# Changing a minibinder against a Paracoccus head-tail joining protein

The target was the head-tail joining protein from Paracoccus, or possibly one domain of it.

Target sequence: MKVPRLTMTLTLETQLREPDRMGGYRMVWRDEGRLGAEMRSGAGGERFAEVGMESVVSWRISVRSAPSGDPRRPRPGQRFRMGEGRRARRFRIEAVSESDPAGRWLICVAKEEMQA

Starting binder: FYKNLYLPYKGKLLPVRVNNPEDMSEETKRILAEAIVEDISENLGIKDKKLQKEMVKTLMQLFSDAIEEHKQ

The two are predicted to dock like this:
Amino acid sequence: MKVPRLTMTLTLETQLREPDRMGGYRMVWRDEGRLGAEMRSGAGGERFAEVGMESVVSWRISVRSAPSGDPRRPRPGQRFRMGEGRRARRFRIEAVSESDPAGRWLICVAKEEMQA
Amino acid sequence: FYKNLYLPYKGKLLPVRVNNPEDMSEETKRILAEAIVEDISENLGIKDKKLQKEMVKTLMQLFSDAIEEHKQ
């Protein structure tokens, strides 16, 4: 049985639209909490080596599952943040799957955003 | 939305549950499919790399079908 090695700590964030009291909206990110994670570069196979020139890096990120409705259960449209401040790296979640029959792990595919 | 997908394998249908938005890039489909097939292969002892690649292609098509179904 293979278990992800959750050696990274990531912060899960949700993008929200908040009213600005002037009839408009502003976009903000809400911190949902920290998760242990395993991260692997999503670059695959020999015939895809040239794709890396596009400057977009896809990541496979495995985390411990959480109950439905838990704010720390990752969903598409959220992002992970690694680190703090100006040097923080951010990864927009595109898809999430349950990875095992017991439902203990989630696989997230995320794209790294350039310059946070 | 979560979708229950069923990947054929030796006369069985293997359940895969995916939360994917309205649209996944081909790269995202491939990465996710490869990760899922890797986990399935570990759990079932599948060592045949050609079969694993076929399963990835099938699962990517299942993702595409599910996305198209959702748009309707």

All structures, and the effect of every change, were inferred from computer predictions rather than measured.

## 1. L32R and E38H

This pair was predicted to be severely harmful. In the binder's first helix, L32 had rested against the target's S97, I107 and V109, while E38 formed salt bridges with the target's R40 and R60. The candidate could not be placed reliably, so its contacts are unknown. Pushing a charge into a largely nonpolar patch and removing an acid beside two arginines were both plausible causes.

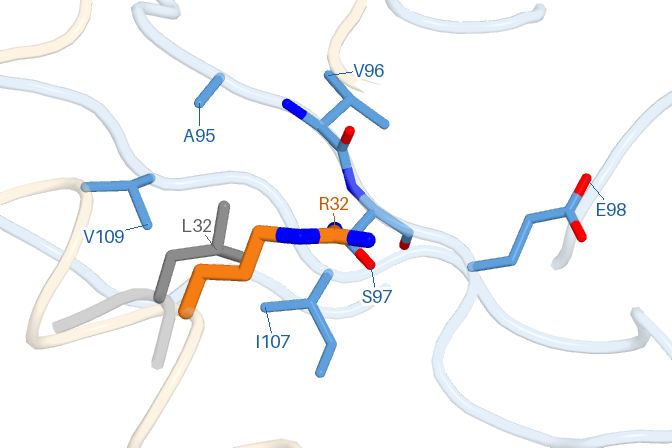
L32R near target A95, S97, I107 and V109, with the variant laid onto the earlier pose (old side chain gray, new one orange, target residues blue). Throughout, dashed lines are the polar contacts of just the one model drawn; the description keeps to bonds found in a majority of the models.

## 2. N19T and D39E

Computed binding went down with these changes. In the binder's second strand, T19 kept asparagine's backbone hydrogen bond to target V96 and its contact with P76, but no longer nestled against V96. In the helix, D39 had formed a salt bridge with target R60. The longer E39 lay against target S99 and D100 instead, possibly an unfavorable meeting of acids.

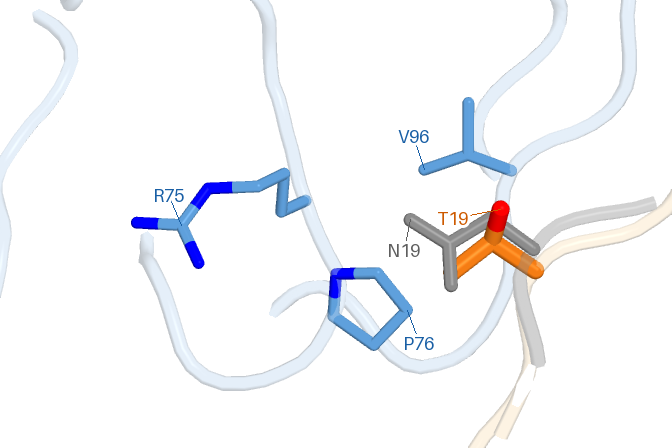
N19T beside target R75, P76 and V96.

## 3. T28L

Leucine at this helix position was predicted to be deleterious. T28 had hydrogen-bonded to target E94 and leaned on V109. L28 touched target E94, V109 and K111, but had no hydroxyl to offer. A larger, greasy side chain probably suited this partly charged site less well.

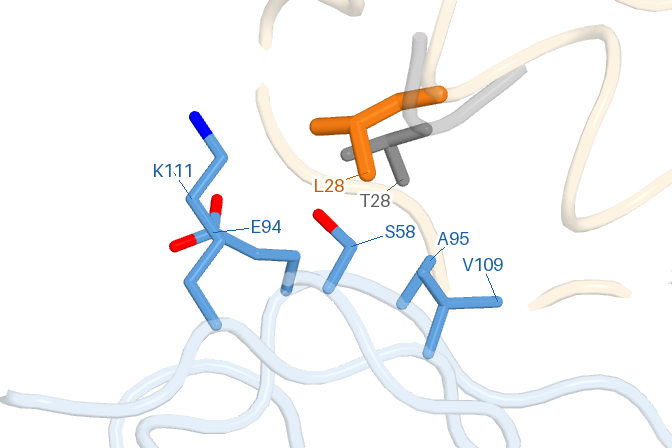
T28L among target S58, E94, A95, V109 and K111.

## 4. Y2I

This change in the binder's first strand was predicted to be neutral, and it was not kept. Y2 had hydrogen-bonded to target R73, whereas I2 made no lasting contact. That bond apparently contributed little.

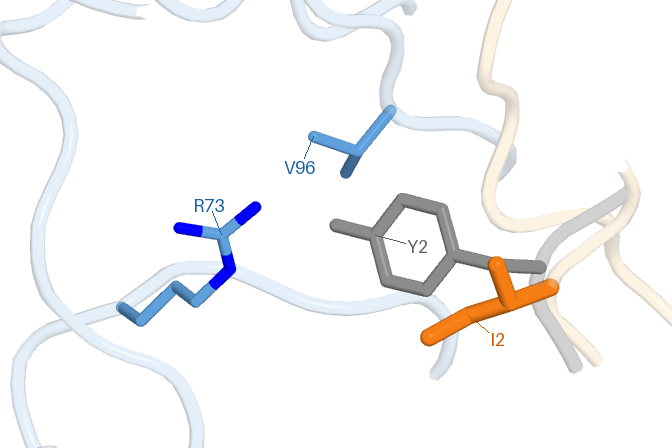
Y2I with target R73 and V96.

## 5. R30V

R30V was predicted to be harmless, leaving the starting design as the running best. From the helix, R30 had only grazed target G42 and G44. Valine met target F48, as did the binder's E27. A new nonpolar contact was therefore no guarantee of a gain.

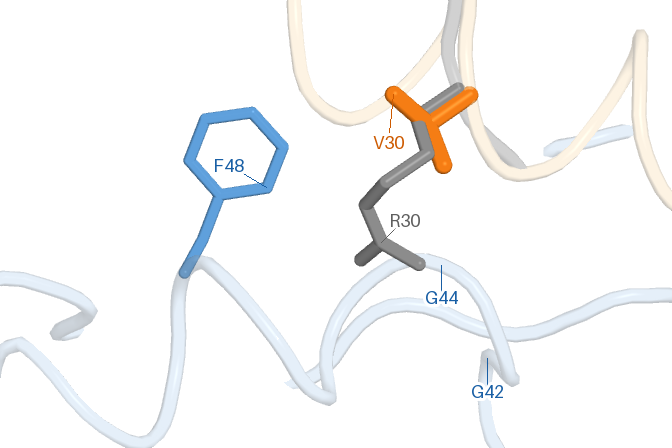
R30V near target G42, G44 and F48.

## 6. T28E

With glutamate here, the binder was predicted to bind more weakly. It adopted a different pose, in which E28 merely brushed target F48. In the original pose, an acid would have replaced threonine's hydrogen bond to target E94 with a like charge, which may explain the move.

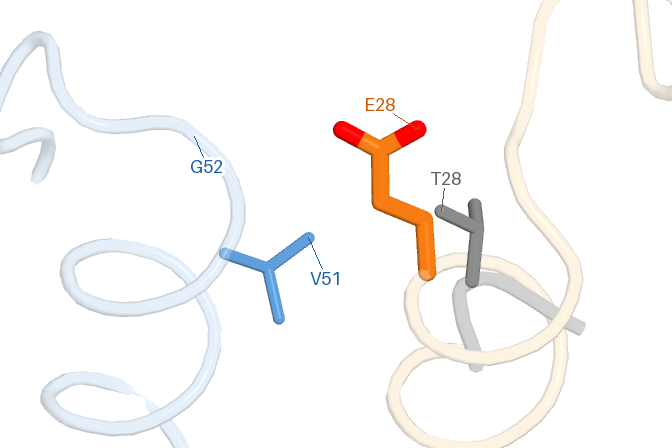
T28E with target V51 and G52, the old binder laid onto the new pose.

## 7. R30W and A35R

Computed binding fell sharply for this candidate, and no dependable pose emerged. R30 had been peripheral, but A35 sat against target R60 and I107. An arginine there would put bulk and positive charge beside another arginine. That is a likely explanation, although the large tryptophan could also have contributed.

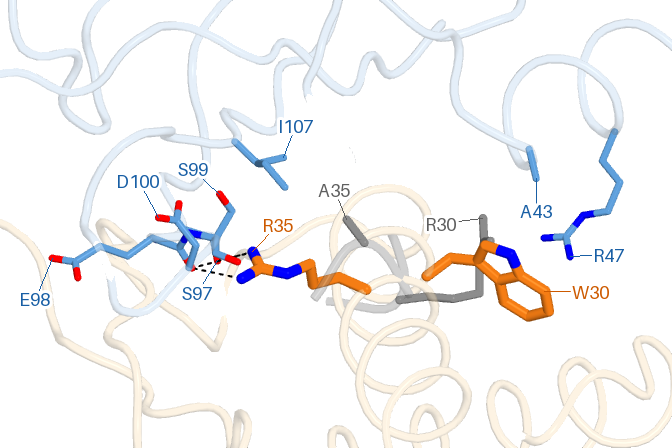
A35R and R30W with target A43, R47, S97, E98, S99, D100 and I107.

## 8. Y2D and T28V

Together these were predicted to be harmful. D2 gave up the hydrogen bond to target R73 and only skimmed S68. V28, close to threonine in shape, still touched target E94 and V109 but could not hydrogen-bond to E94. Since Y2I had shown the R73 bond to be dispensable, suspicion fell more on the missing hydroxyl at position 28.

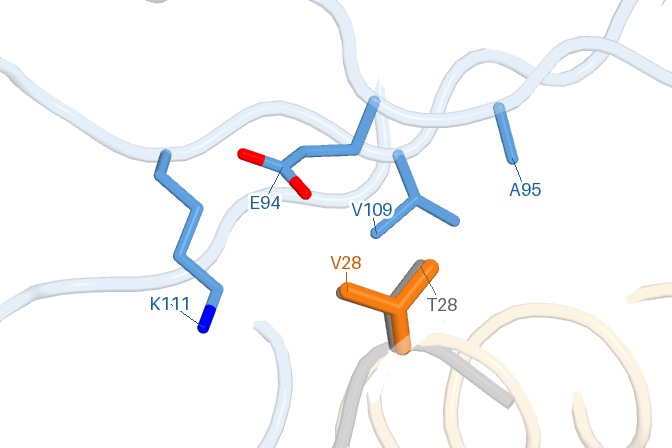
T28V beside target E94, A95, V109 and K111.

## 9. V18L and A35L

The predicted effect was neutral, and neither change was carried forward. In the second strand, L18 remained, like valine, in only faint contact with target V96. L35 met target R60 and I107 just as alanine had. The site evidently had room for a larger side chain, pointing to charge or shape as the likelier difficulty with A35R.

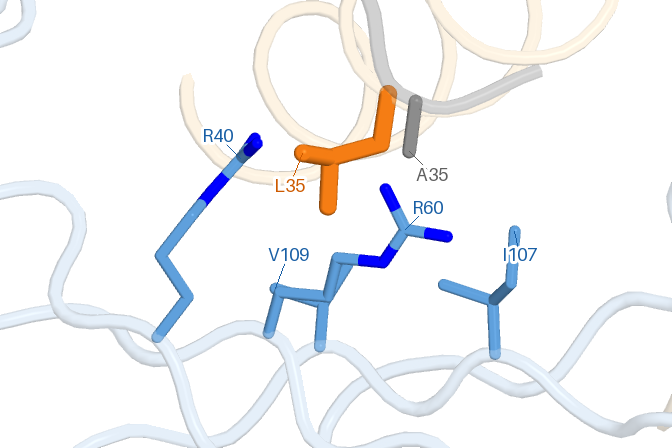
A35L among target R40, R60, I107 and V109.

## 10. T28V and L32S

This candidate was predicted to bind more weakly. V28 touched target E94 without the hydrogen bond and lost V109. Where L32 had covered target S97, I107 and V109, the small, polar S32 scarcely reached A95 and V109. The binder's R17 also lost its hydrogen bond to target S97. Trimming this helix face probably left the target's nonpolar patch poorly covered.

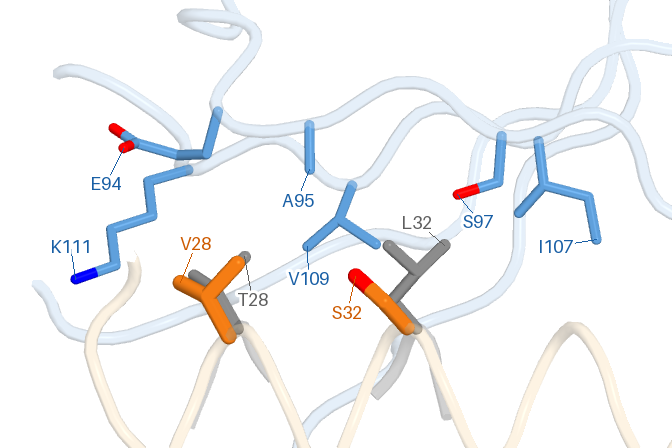
T28V and L32S with target E94, A95, S97, I107, V109 and K111.

## 11. E27K and E42K

These two charge reversals in the helix were predicted to be deleterious. Position 27 traded its hydrogen bond with target S58 for one with the backbone of V56. K42 still lay against target K2, but now brought two positive charges together. Added positive charge may have been unwelcome on a surface already rich in lysine and arginine.

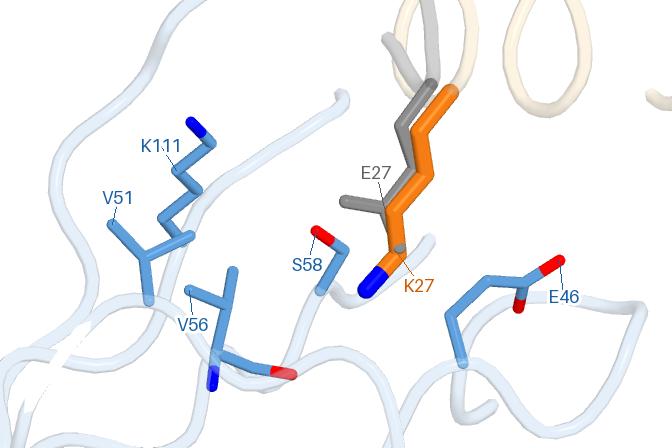
E27K near target E46, V51, V56, S58 and K111.

## 12. N20F

N20F was predicted to be beneficial and became the running best. In the second strand, N20 had lightly touched target P76 and A95, and F20 was just as loosely placed by P76 and E94. The binder's P21 moved from target P76 toward A95, while M24 and I31 each lost a contact. These contacts do not explain the gain. Phenylalanine favors strands more than asparagine does, so it may have steadied the binder's backbone.

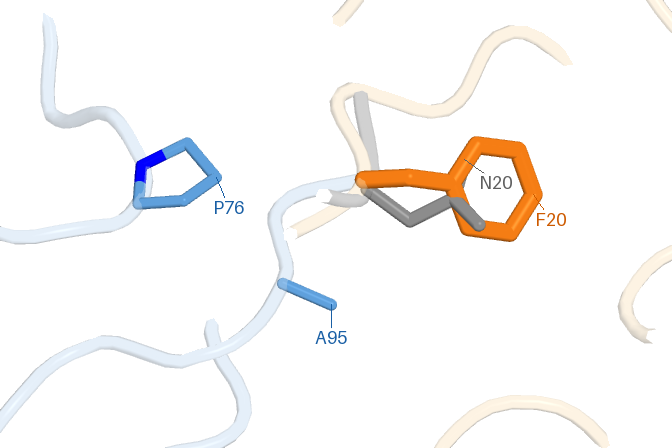
N20F beside target P76 and A95.

## 13. N19G and L32V

Computed binding dropped steeply relative to the N20F design, and the pose shifted. G19 kept the backbone hydrogen bond to target V96 but had no side chain to meet P76. The shorter V32 still touched target V109 and added A95. Elsewhere, the binder's R17 lost its hydrogen bond to target S97, and E27 lost a salt bridge with target K111. A more flexible strand and a smaller helix anchor may have loosened the fit together.

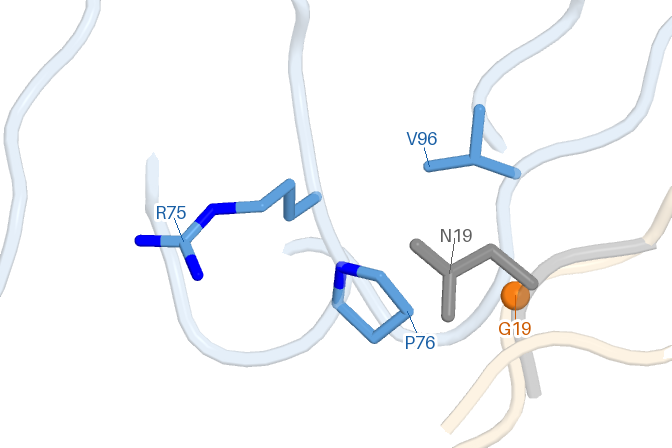
N19G with target R75, P76 and V96.

## 14. P21S and E42D

The pair was predicted to be harmful. In the loop after the second strand, P21 had rested on target E94 and A95, whereas S21 made a backbone hydrogen bond to E94. The shorter D42 hardly reached target K2, which glutamate had lain against. The new bond apparently did not make up for proline's fit and rigidity, glutamate's reach, or both.

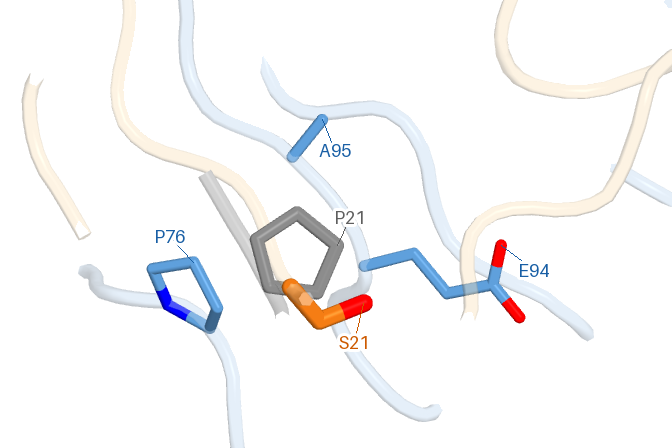
P21S near target P76, E94 and A95.

## 15. E38M and D39L

With both helix acids replaced, the binder was predicted to bind more weakly. M38 lost the salt bridges to target R40 and R60 and only brushed them. L39 lost its own bridge to R60, though it touched target S99 and I107. Nonpolar contact seemed a poor substitute for charge pairing with these arginines.

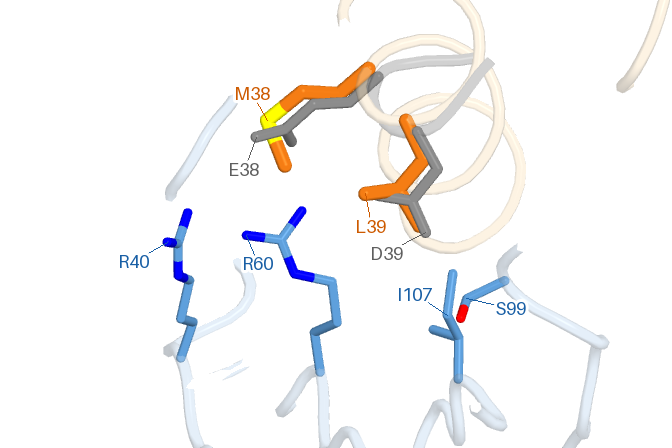
D39L and E38M with target R40, R60, S99 and I107.

## 16. Y2D and D39N

This combination was predicted to be helpful, and it joined N20F in the new running best. Position 2 had no stable target contact before or after. N39 gave up the salt bridge to target R60 and sat loosely by S99 and I107. Meanwhile, the binder's V18, F20 and P21 gained contacts with target S97, A95 and P76, respectively.

Closer seating of the strand may have outweighed the losses, which included the bonds from the binder's E27 to target K111 and from T28 to target E94. Neither change was tried alone, so neither can take the credit. With E38 in place, the second acid was evidently optional.

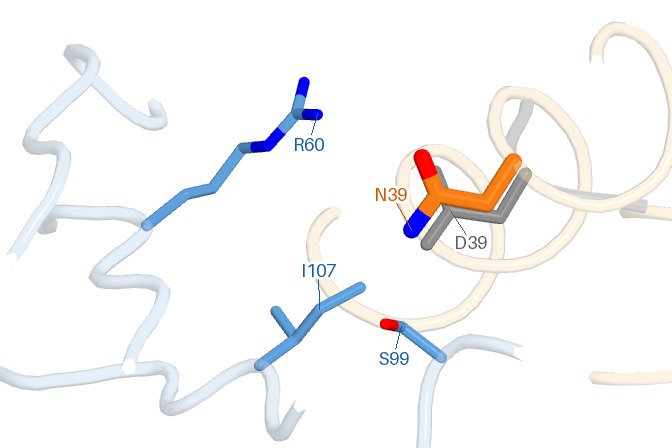
D39N beside target R60, S99 and I107.

## 17. N19E and N43E

Against the new running best, computed binding went down. E19 kept its contacts with target P76 and V96 and added salt bridges to R73 and R75. In the helix, E43 settled against target P101, which asparagine had only grazed. However, the binder's F20, P21 and L32 lost contact with target A95, P76 and S97, respectively. Exposed salt bridges often add little, and here they may have come at the cost of a close fit.

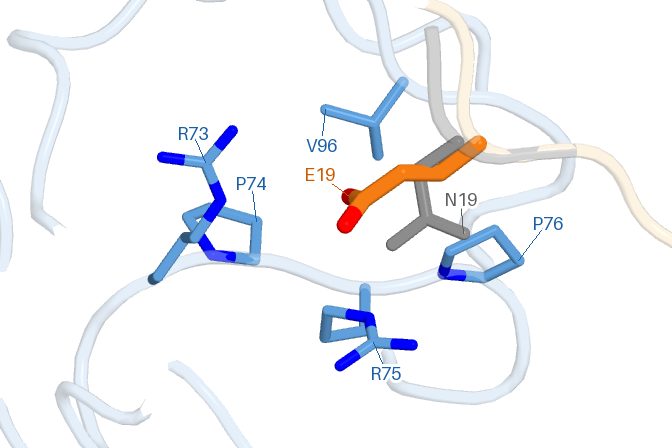
N19E with target R73, P74, R75, P76 and V96.

## 18. N19E and P21D

These changes were predicted to be deleterious. E19 kept asparagine's contacts with target P76 and V96, this time without salt bridges. D21 exchanged proline's contacts with target P76, E94 and A95 for a backbone hydrogen bond to E94, placing an acid near an acid. The binder gained hydrogen bonds from S25, E27 and T28, but V18 and L32 came away from target S97. Again, extra polar bonds did not seem to repay lost packing.

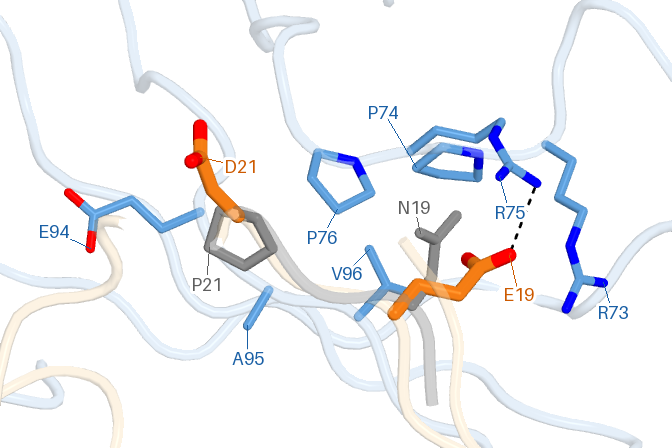
N19E and P21D with target R73, R75, P76, E94, A95 and V96.

## 19. L32M and E38Y

This candidate was predicted to bind more weakly and was set aside. M32 reached target A95, V96 and I107 in addition to leucine's S97 and V109. Y38 lost both salt bridges and only skimmed target R60, while the binder's V18, F20 and P21 each lost a contact. Removing the acid was a plausible cause, though methionine's own effect was not isolated.

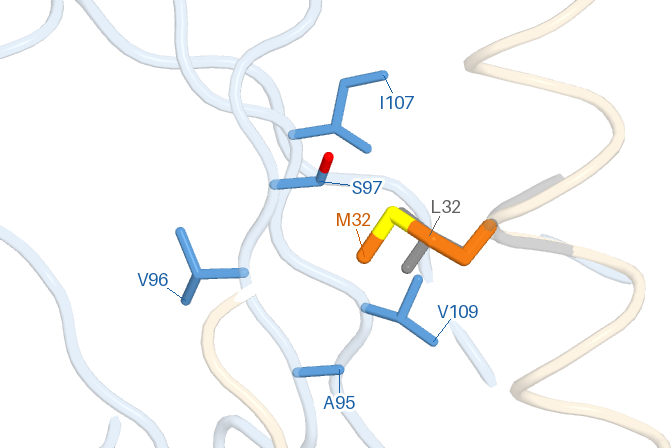
L32M among target A95, V96, S97, I107 and V109.

## What this target wants from a binder

The best design carried Y2D, N20F and D39N. It was predicted to bind much more tightly than the starting binder, and its interface was modelled with confidence.

Final binder: FDKNLYLPYKGKLLPVRVNFPEDMSEETKRILAEAIVENISENLGIKDKKLQKEMVKTLMQLFSDAIEEHKQ

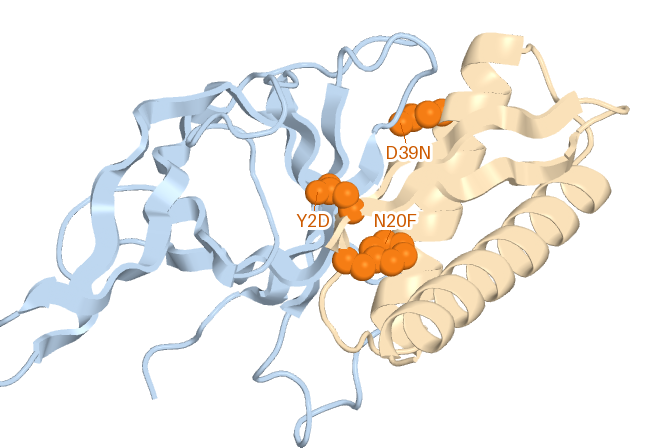
The whole final complex, with the target pale blue, the binder pale orange and the side chains that differ from the start as orange spheres.

The predictions favored a binder strand paired with the target's strand, through backbone hydrogen bonds from R17 to target S97 and E98 and from N19 to target V96. Along this edge they preferred asparagine at 19, phenylalanine at 20 and proline at 21, close to target P76, E94 and A95.

They also favored a mostly nonpolar helix face, with the binder's I31, L32, A35 and I36 covering target S97, I107 and V109. Leucine was never bettered at 32, and position 35 accepted alanine or leucine. Position 28 did best with small, polar threonine, even though its hydrogen bond to target E94 came and went. Glutamates were favored at 38, facing target R40 and R60, and at 42, beside target K2. Position 39 could be a neutral asparagine, and position 2 needed no target contact.

The predictions argued against arginine at 32 or 35, shrinking L32, glycine at 19, a bulky or acidic residue at 28, lysines at 27 and 42, and removing the acid at 38. Most of these were tried in pairs, so the individual blame is inferred. Throughout, additional contacts alone were a poor guide to tighter predicted binding.